Substitutions in a nanobody directed at a PqqD family protein

The target was a PqqD family protein from unclassified Chloroflexota, with the sequence: MPDQITDPLDQIYTKDPAIVARQIAGEMILVPIRQNVGDLESIYLLNETAVFAWQLLDGSITLADIRNRITNEFEVDEQNAGQDLLELMADLERVGAVVKV

The starting nanobody, numbered sequentially rather than by an antibody scheme, was: QVQLQESGGGLVQPGGSLRLSCTASESAAHGLYEGWYRQISGKERELVARIILVFDSIDYSDSVKGRFTITRDNTKNTVYLQMNSLKRGDTAVYYCNAIVIGGHRLQDIWGQGTQVTVSS

In silico complex, binder last:
């Protein structure tokens, strides 16, 4: 069996204060508040599950906790929820929206 | 898809003024950014002025600050660029640009361009 010394779902993330969420045309988007930013690569659209996860990123709970809440709220199994959440965190790190605690 | 139509370009003497207009084919009330870029012959397209609708602010390039003013008329879906104290170095093709949300995705929309020529 492969050993799992570090579980990425044990990580805790918090929002980066330089990125804010705005609701426009029924969509939730993450945008930088810096004056010189207009780059499409810095803007991220959140789908419904991602909005739910985003609201829980407060620096106090693990991704595993967030995954469990996702499975309670949405029709998705535990493994798929976990994988989707890790992919979301990678995307949010890429655009500078979150940091590991 | 939103389409952008520029107008108002032309020939003007140094020190003169022009007003460019950019009209959207449908409401751009869901825009994130609206503005003007220009392409000076032989150079890359560069920002002139843009309205950052999401933060209700305006960004001007250093080369046009104090001479150009960008405004928006929401009732006409039109963005204007008032160009005063024009210099030969302002000669370029001016493009209207908008970044909007539609169909659950971001769309980067460009007009066809309008020529501004500053010459005596």
């Amino acid at each position: 069996m492969p050993d799992q010394i570090t579980d990425p779902l044990d990580q805790i993330y918090t929002k980066d204060p330089a990125i804010v969420a705005r609701q426009i045309a029924g969509e939730m988007i993450l945008v930088p508040i810096r004056q010189n930013v207009g780059d499409l690569e810095s803007i991220y659209l959140l789908n419904e599950t991602a909005v739910f996860a985003w609201q829980l990123l407060d620096g106090s709970i693990t991704l595993a906790d967030i995954r469990n809440r996702i499975t309670n709220e949405f029709e998705v199994d535990e493994q798929n929820a976990g994988q989707d959440l890790l992919e979301l965190m990678a995307d949010l790190e890429r655009v500078g929206a979150v940091v590991k605690v | 898809q939103v389409q952008l139509q520029e107008s108002g370009g032309g020939l003007v003497q140094p020190g003169g003024s022009l007003r460019l207009s950019c009209t959207a084919s449908e409401s751009a009330a869901h825009g994130l950014y609206e503005g003007w870029y220009r392409q000076i012959s032989g150079k890359e397209r560069e920002l002139v002025a843009r309205i950052i609708l999401v933060f209700d602010s305006i960004d001007y390039s250093d080369s046009v600050k104090g001479r150009f003013t960008i405004t928006r008329d929401n009732t006409k879906n039109t963005v204007y660029l008032q160009m005063n104290s024009l210099k030969r170095g302002d000669t370029a093709v001016y493009y209207c640009n908008a970044i909007v949300i539609g169909g659950h995705r971001l769309q980067d929309i460009w007009g066809q361009g309008t020529q501004v020529t500053v010459s005596s």

All complexes were modelled, and the binding outcomes drawn from them were predictions rather than measurements.

In the first round, the nanobody variant D59K/L106M was compared with the starting design, which served as the reference until bettered. Its predicted binding was judged worse. In CDR3, L106 had rested against target L40, I43 and L45, while D59 in CDR2 only grazed target Q35. Flexible methionine may have suited that hydrophobic patch less well, but the variant could not be placed reliably and the charge reversal may also have mattered.

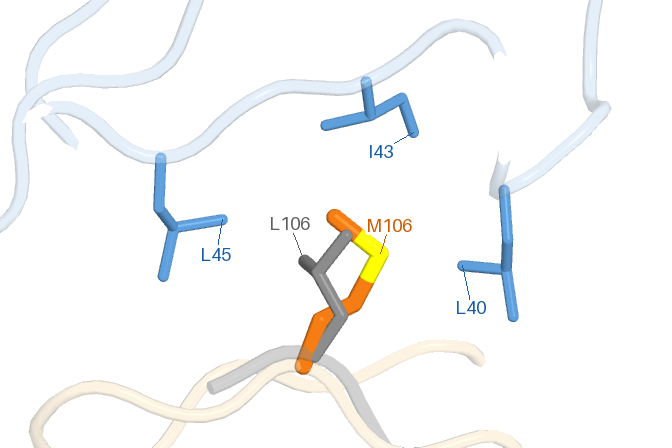
L106M overlaid on the reference pose, with the old side chain gray, the new one orange and target L40, I43 and L45 blue. In every panel, a dashed line is a polar contact in that particular model; the discussion ignores those that don't recur across predictions.

For G31L/F55L/H104R, predicted affinity rose, and this variant became the reference. In CDR3, arginine replaced histidine's hydrogen bond to target E27 with a salt bridge, a plausible source of the gain. The smaller L55 in CDR2 kept target V31 and I33 but gave up V20 and P32, and L31 in CDR1 just reached target I24.

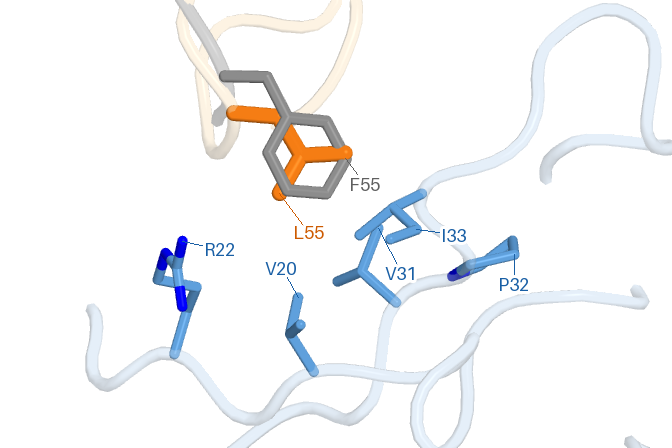
F55L beside target V20, V31, P32 and I33.

Introducing Y33F, V54R, L55S and I99E brought a large decline in predicted binding. Y33 had contacted target I43, V54 target R22 and V31, L55 target V31 and I33, and I99 target L40. No dependable pose emerged, but charged and polar groups probably suited this mostly hydrophobic surface poorly, and R54 may have been repelled by target R22.

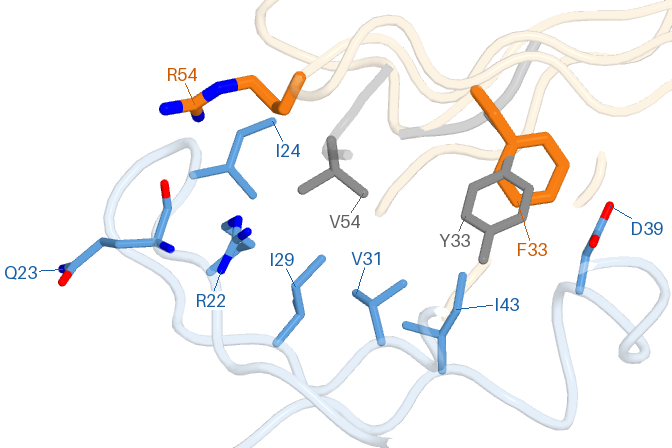
Y33F and V54R overlaid on the reference pose, near target R22, V31 and I43.

The fourth round set H30F/R50Y/R104A against the reference, and its modelled binding was judged far worse. H30 had lain against target A25, and R50 had brushed target V37. The new geometry was uncertain, but alanine could not preserve the salt bridge from R104 to target E27, a likely part of the cost.

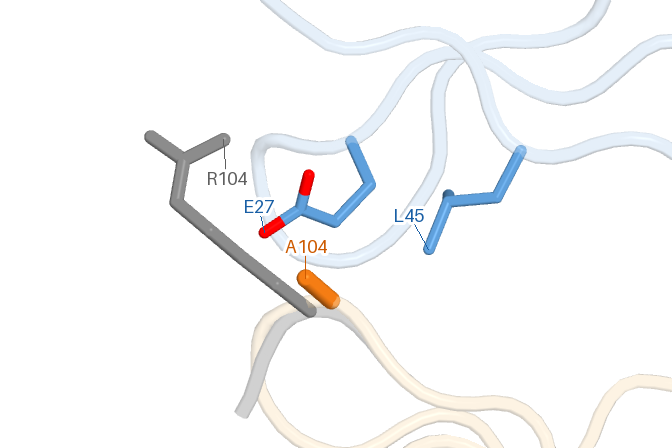
R104A overlaid on the reference pose, near target E27 and L45.

For H30N/I99F, expected affinity fell. N30 held target A25 more loosely than histidine had, and F99 met target I43 instead of L40. Binder Y33 and L106 both lost target I43, while Y33, R50 and I52 gained target L40. The new ring may have competed with its neighbours for room.

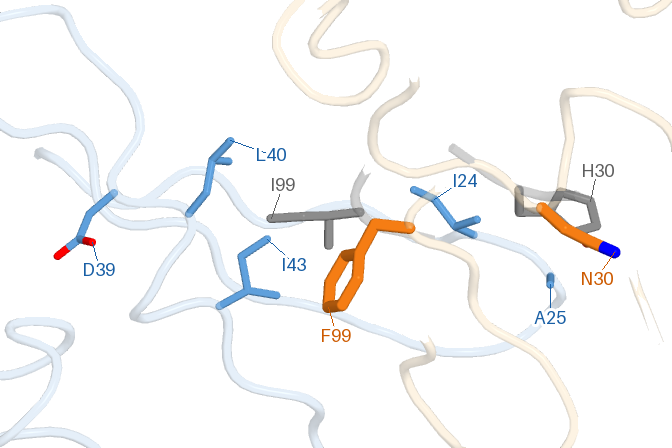
I99F and H30N with target I24, A25, L40 and I43.

Introducing D59F, I99Q and R104K lowered predicted binding. Lysine retained the salt bridge to target E27 without arginine's packing, polar Q99 only skimmed target L40, and F59 lost the contact that aspartate made with target Q35 in the reference. Preserving the charge pair apparently could not offset the looser fit.

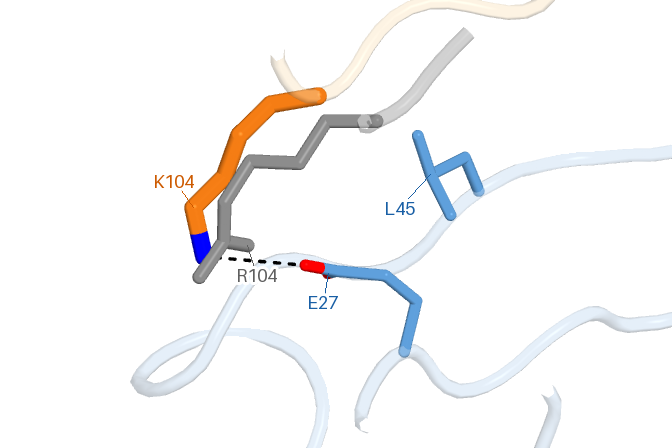
R104K beside target E27 and L45.

In the seventh round, L32I/Y33S/I99F was predicted to bind better than the reference and replaced it. The pose shifted. In CDR1, I32 kept target I29 and exchanged I24 for L40 and I43, while the small S33 relinquished target I43. F99 lay against target L40, now joined by binder R50 and I52, and L55 reached target V20. Since I99F had accompanied a decline when Y33 was present, removing the tyrosine may have made room for it, although L32I could also have contributed.

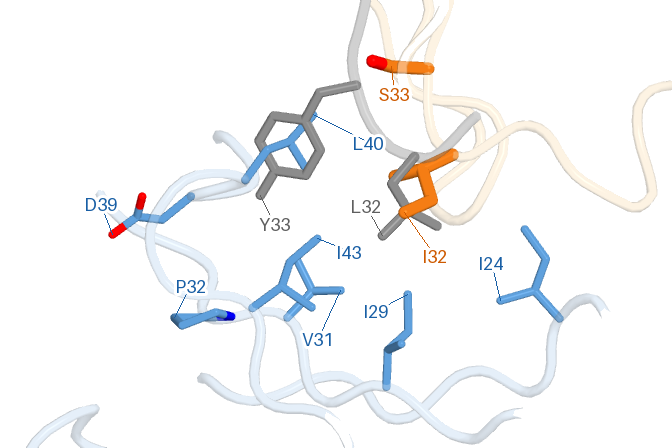
L32I and Y33S with target I24, I29, L40 and I43.

For I52W/G103Y/R104K, computed affinity fell steeply. This time lysine lost the salt bridge to target E27, and Y103, like the glycine before it, found no lasting partner. W52 added target I43 to its contact with L40, but binder I32, R50 and L55 lost target I43, L40 and I33, respectively. The bulky indole seemed to gain contact at its neighbours' expense.

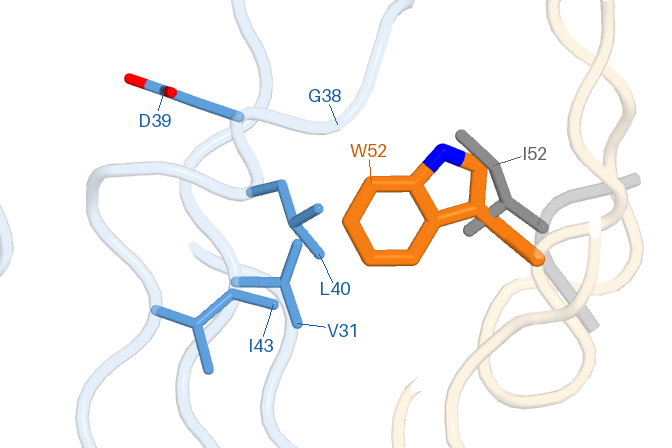
I52W among target V31, G38, L40 and I43.

Introducing H30N and L106F improved predicted binding, and both were carried forward. F106 kept leucine's contacts with target I43 and L45 and extended to I29 and Y44, while binder F99 gained target I43. N30 again only brushed target I24 and A25, so broader coverage of the hydrophobic patch by the ring was the likelier explanation.

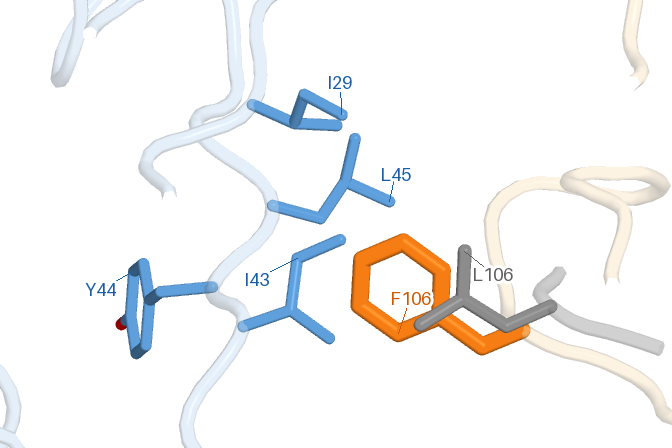
L106F beside target I29, I43, Y44 and L45.

The tenth round compared L55V/S57T/I101L/G102E with the reference. Its modelled binding was judged better, and it became the new reference. Whereas S57 had made no stable contact, T57 lay against target loop residues N36 and V37 and hydrogen-bonded to the backbone of G38, which binder I52 now also touched. Threonine's combination of methyl and hydroxyl groups plausibly suited this loop. V55 kept leucine's partners, L101 retained target E27 and L45 but lost I24, and E102 made no steady contact. The gain came despite some lost packing, including that of F106 with target Y44.

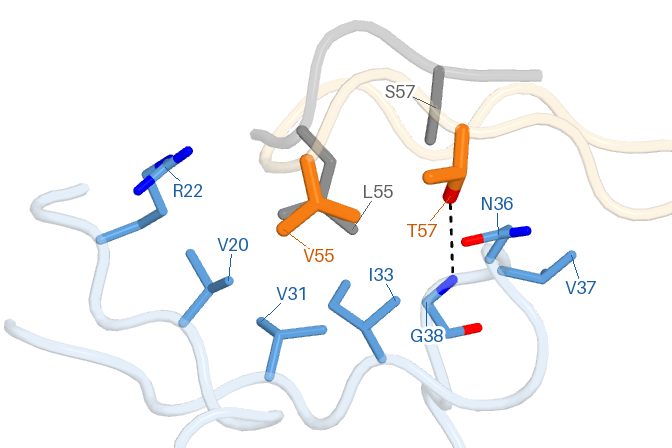
L55V and S57T with target V20, V31, I33, N36, V37 and G38.

For L31F/I52V/F106Y, predicted affinity dropped. Y106 kept target I43 but lost I29 and L45, perhaps because its hydroxyl was poorly accommodated among nonpolar side chains. The shorter V52 no longer reached target G38, and F31 remained peripheral. Binder I32 and F99 also came away from target L40, although R104 gained a hydrogen bond to the backbone of target L46.

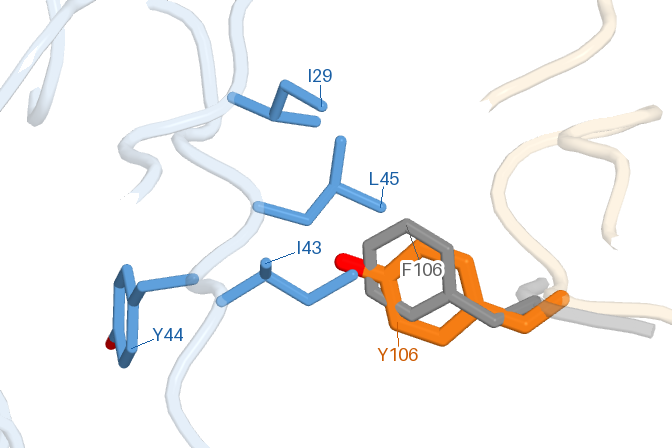
F106Y beside target I29, I43, Y44 and L45.

Introducing A29L, L31D and R50S produced a large loss of predicted binding. A29 and L31 had sat lightly against target I24, and R50 had packed against target L40. Serine lacked arginine's long aliphatic stem, and aspartate would have brought charge near a hydrophobic residue, but without a trustworthy pose both explanations remained tentative.

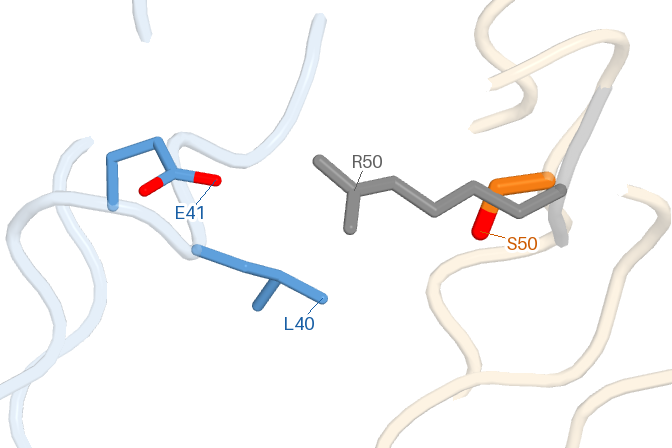
R50S overlaid on the reference pose, near target L40 and E41.

In the thirteenth round, I32F/I52L/T57I/D59I was predicted to bind far worse than the reference. Lacking a hydroxyl, I57 lost the hydrogen bond to target G38 and only grazed I33 and V37. L52 left target G38 and L40 for V37, F32 traded target L40 for I29 and V31, and I59 stayed on target V37. Added hydrophobicity apparently could not replace a close fit to this loop.

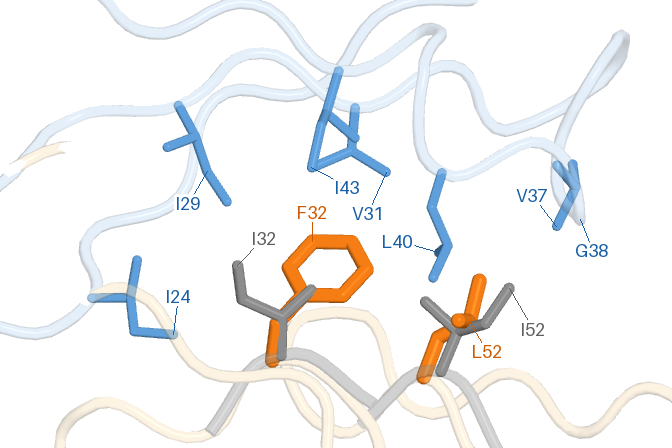
I32F and I52L with target I29, V31, V37, G38, L40 and I43.

For R50Q/I52T/L101A, expected affinity fell sharply. R50 and I52 had both contacted target L40, and L101 had lain against target E27 and L45. The variant could not be positioned with confidence, but each substitution removed nonpolar surface, which probably weakened packing from both CDR2 and CDR3.

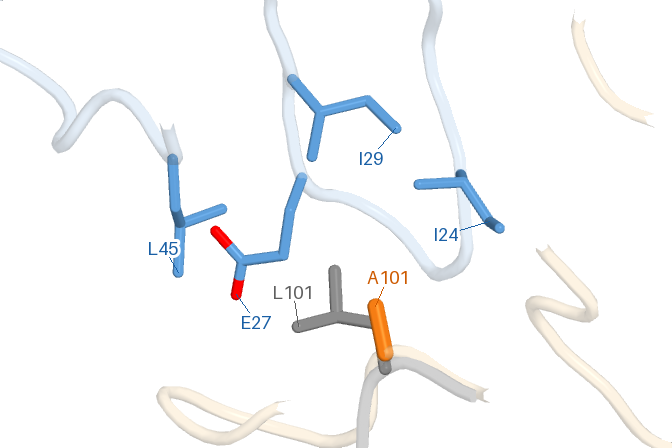
L101A overlaid on the reference pose, near target I24, E27, I29 and L45.

Introducing L31K, V54Q and D59E caused a large decline in computed binding. V54 had rested on target I29 and formed a backbone hydrogen bond with target R22, while L31 bordered target I24 and D59 touched target V37. No reliable arrangement was found. Polar glutamine may have matched the hydrophobic strand poorly, as arginine may have done earlier.

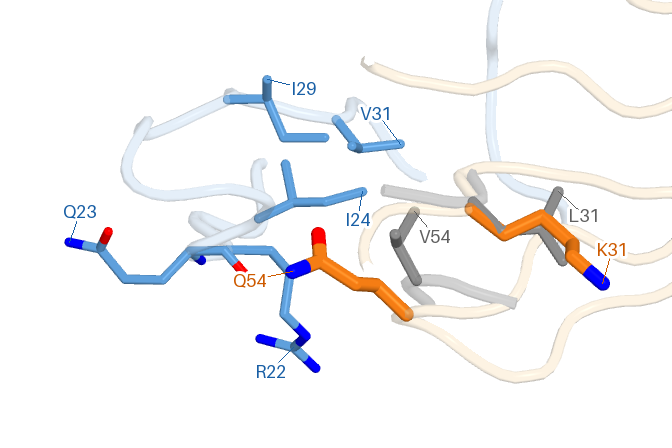
V54Q and L31K overlaid on the reference pose, near target R22, I24 and I29.

The sixteenth round weighed A29Y/L31A/F106L against the reference, and its predicted binding was judged worse. Y29 lost alanine's faint contacts, and A31, like leucine, only skirted target I24. L106 kept target I43 but surrendered I29 and L45. Although binder N30 and I32 gained some packing, the result supported the inference that phenylalanine filled this site better.

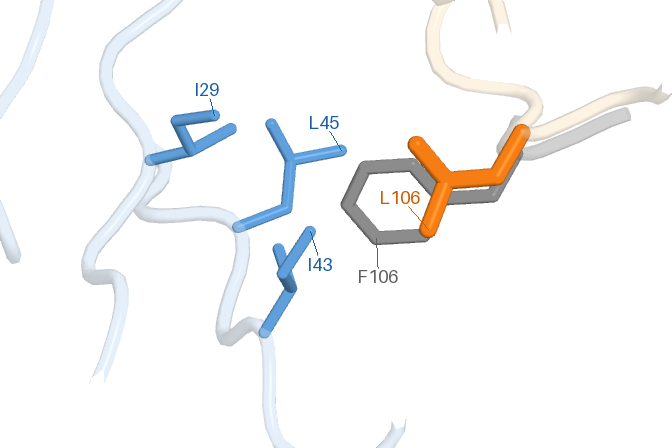
F106L beside target I29, I43 and L45.

For R50L/D59P/F99Y, modelled affinity fell greatly. The nanobody adopted a different pose, in which Y99 hydrogen-bonded to target R22 and lay against R22 and I24, with binder L50 and P59 near target A25. R50 and F99 had both held target L40, so altering them together may have released that anchor, though proline could also have disturbed CDR2.

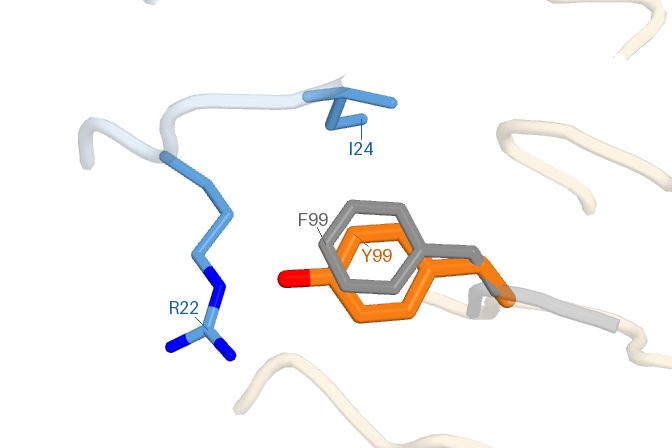
F99Y near target R22 and I24, with the earlier binder overlaid on the new pose.

Introducing T57P and R104H led to a large decline in predicted binding. P57 touched target I33 but lost threonine's packing with N36 and V37 and its hydrogen bond to G38. H104 formed a hydrogen bond to target E27 in place of the salt bridge and no longer reached L45 or N47, consistent with a shorter, mostly neutral side chain.

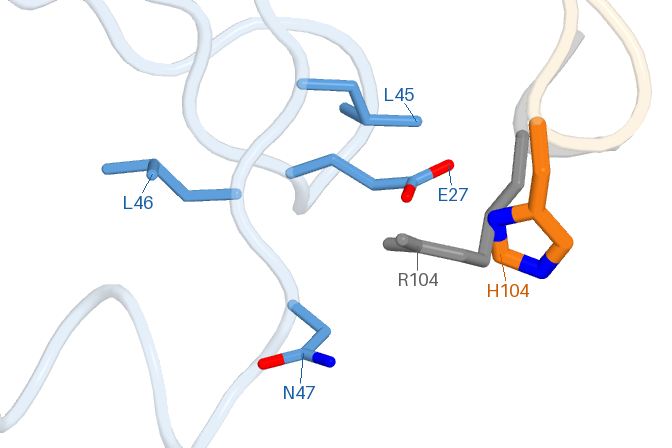
R104H beside target E27, L45, L46 and N47.

The best design overall was that of the tenth round, which had a confidently modelled interface and was predicted to bind far better than the start. It carried H30N, G31L, L32I, Y33S, F55V, S57T, I99F, I101L, G102E, H104R and L106F, giving the sequence: QVQLQESGGGLVQPGGSLRLSCTASESAANLISEGWYRQISGKERELVARIILVVDTIDYSDSVKGRFTITRDNTKNTVYLQMNSLKRGDTAVYYCNAFVLEGRRFQDIWGQGTQVTVSS

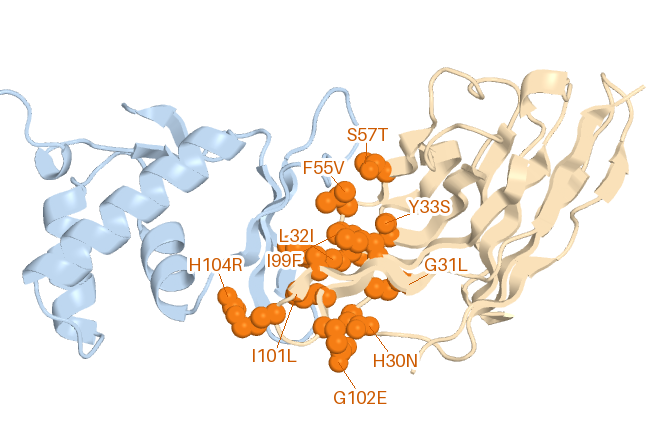
The final complex, with the target pale blue, the binder pale orange and side chains differing from the start as orange spheres.

Because substitutions always came in groups, the preferences of individual positions remained inferences. The predictions favored a closely fitted hydrophobic interface, with binder I32, R50, I52 and F99 gathered around target L40, and F99 accompanied by a small residue at position 33. They favored phenylalanine at 106 against target I29, I43 and L45, leucine at 101 beside target L45, and compact aliphatic residues at 54 and 55 over target V20, I29, V31 and I33. Specific polar contacts completed the site: threonine at 57 for the backbone of target G38, and arginine at 104, in preference to lysine or histidine, for target E27. The predictions disfavored polar or charged replacements at 54, 55 and 99, tyrosine at 99 or 106, shorter side chains at 50 and 101, aromatic bulk at 32, and every tested departure from isoleucine at 52 or aspartate at 59.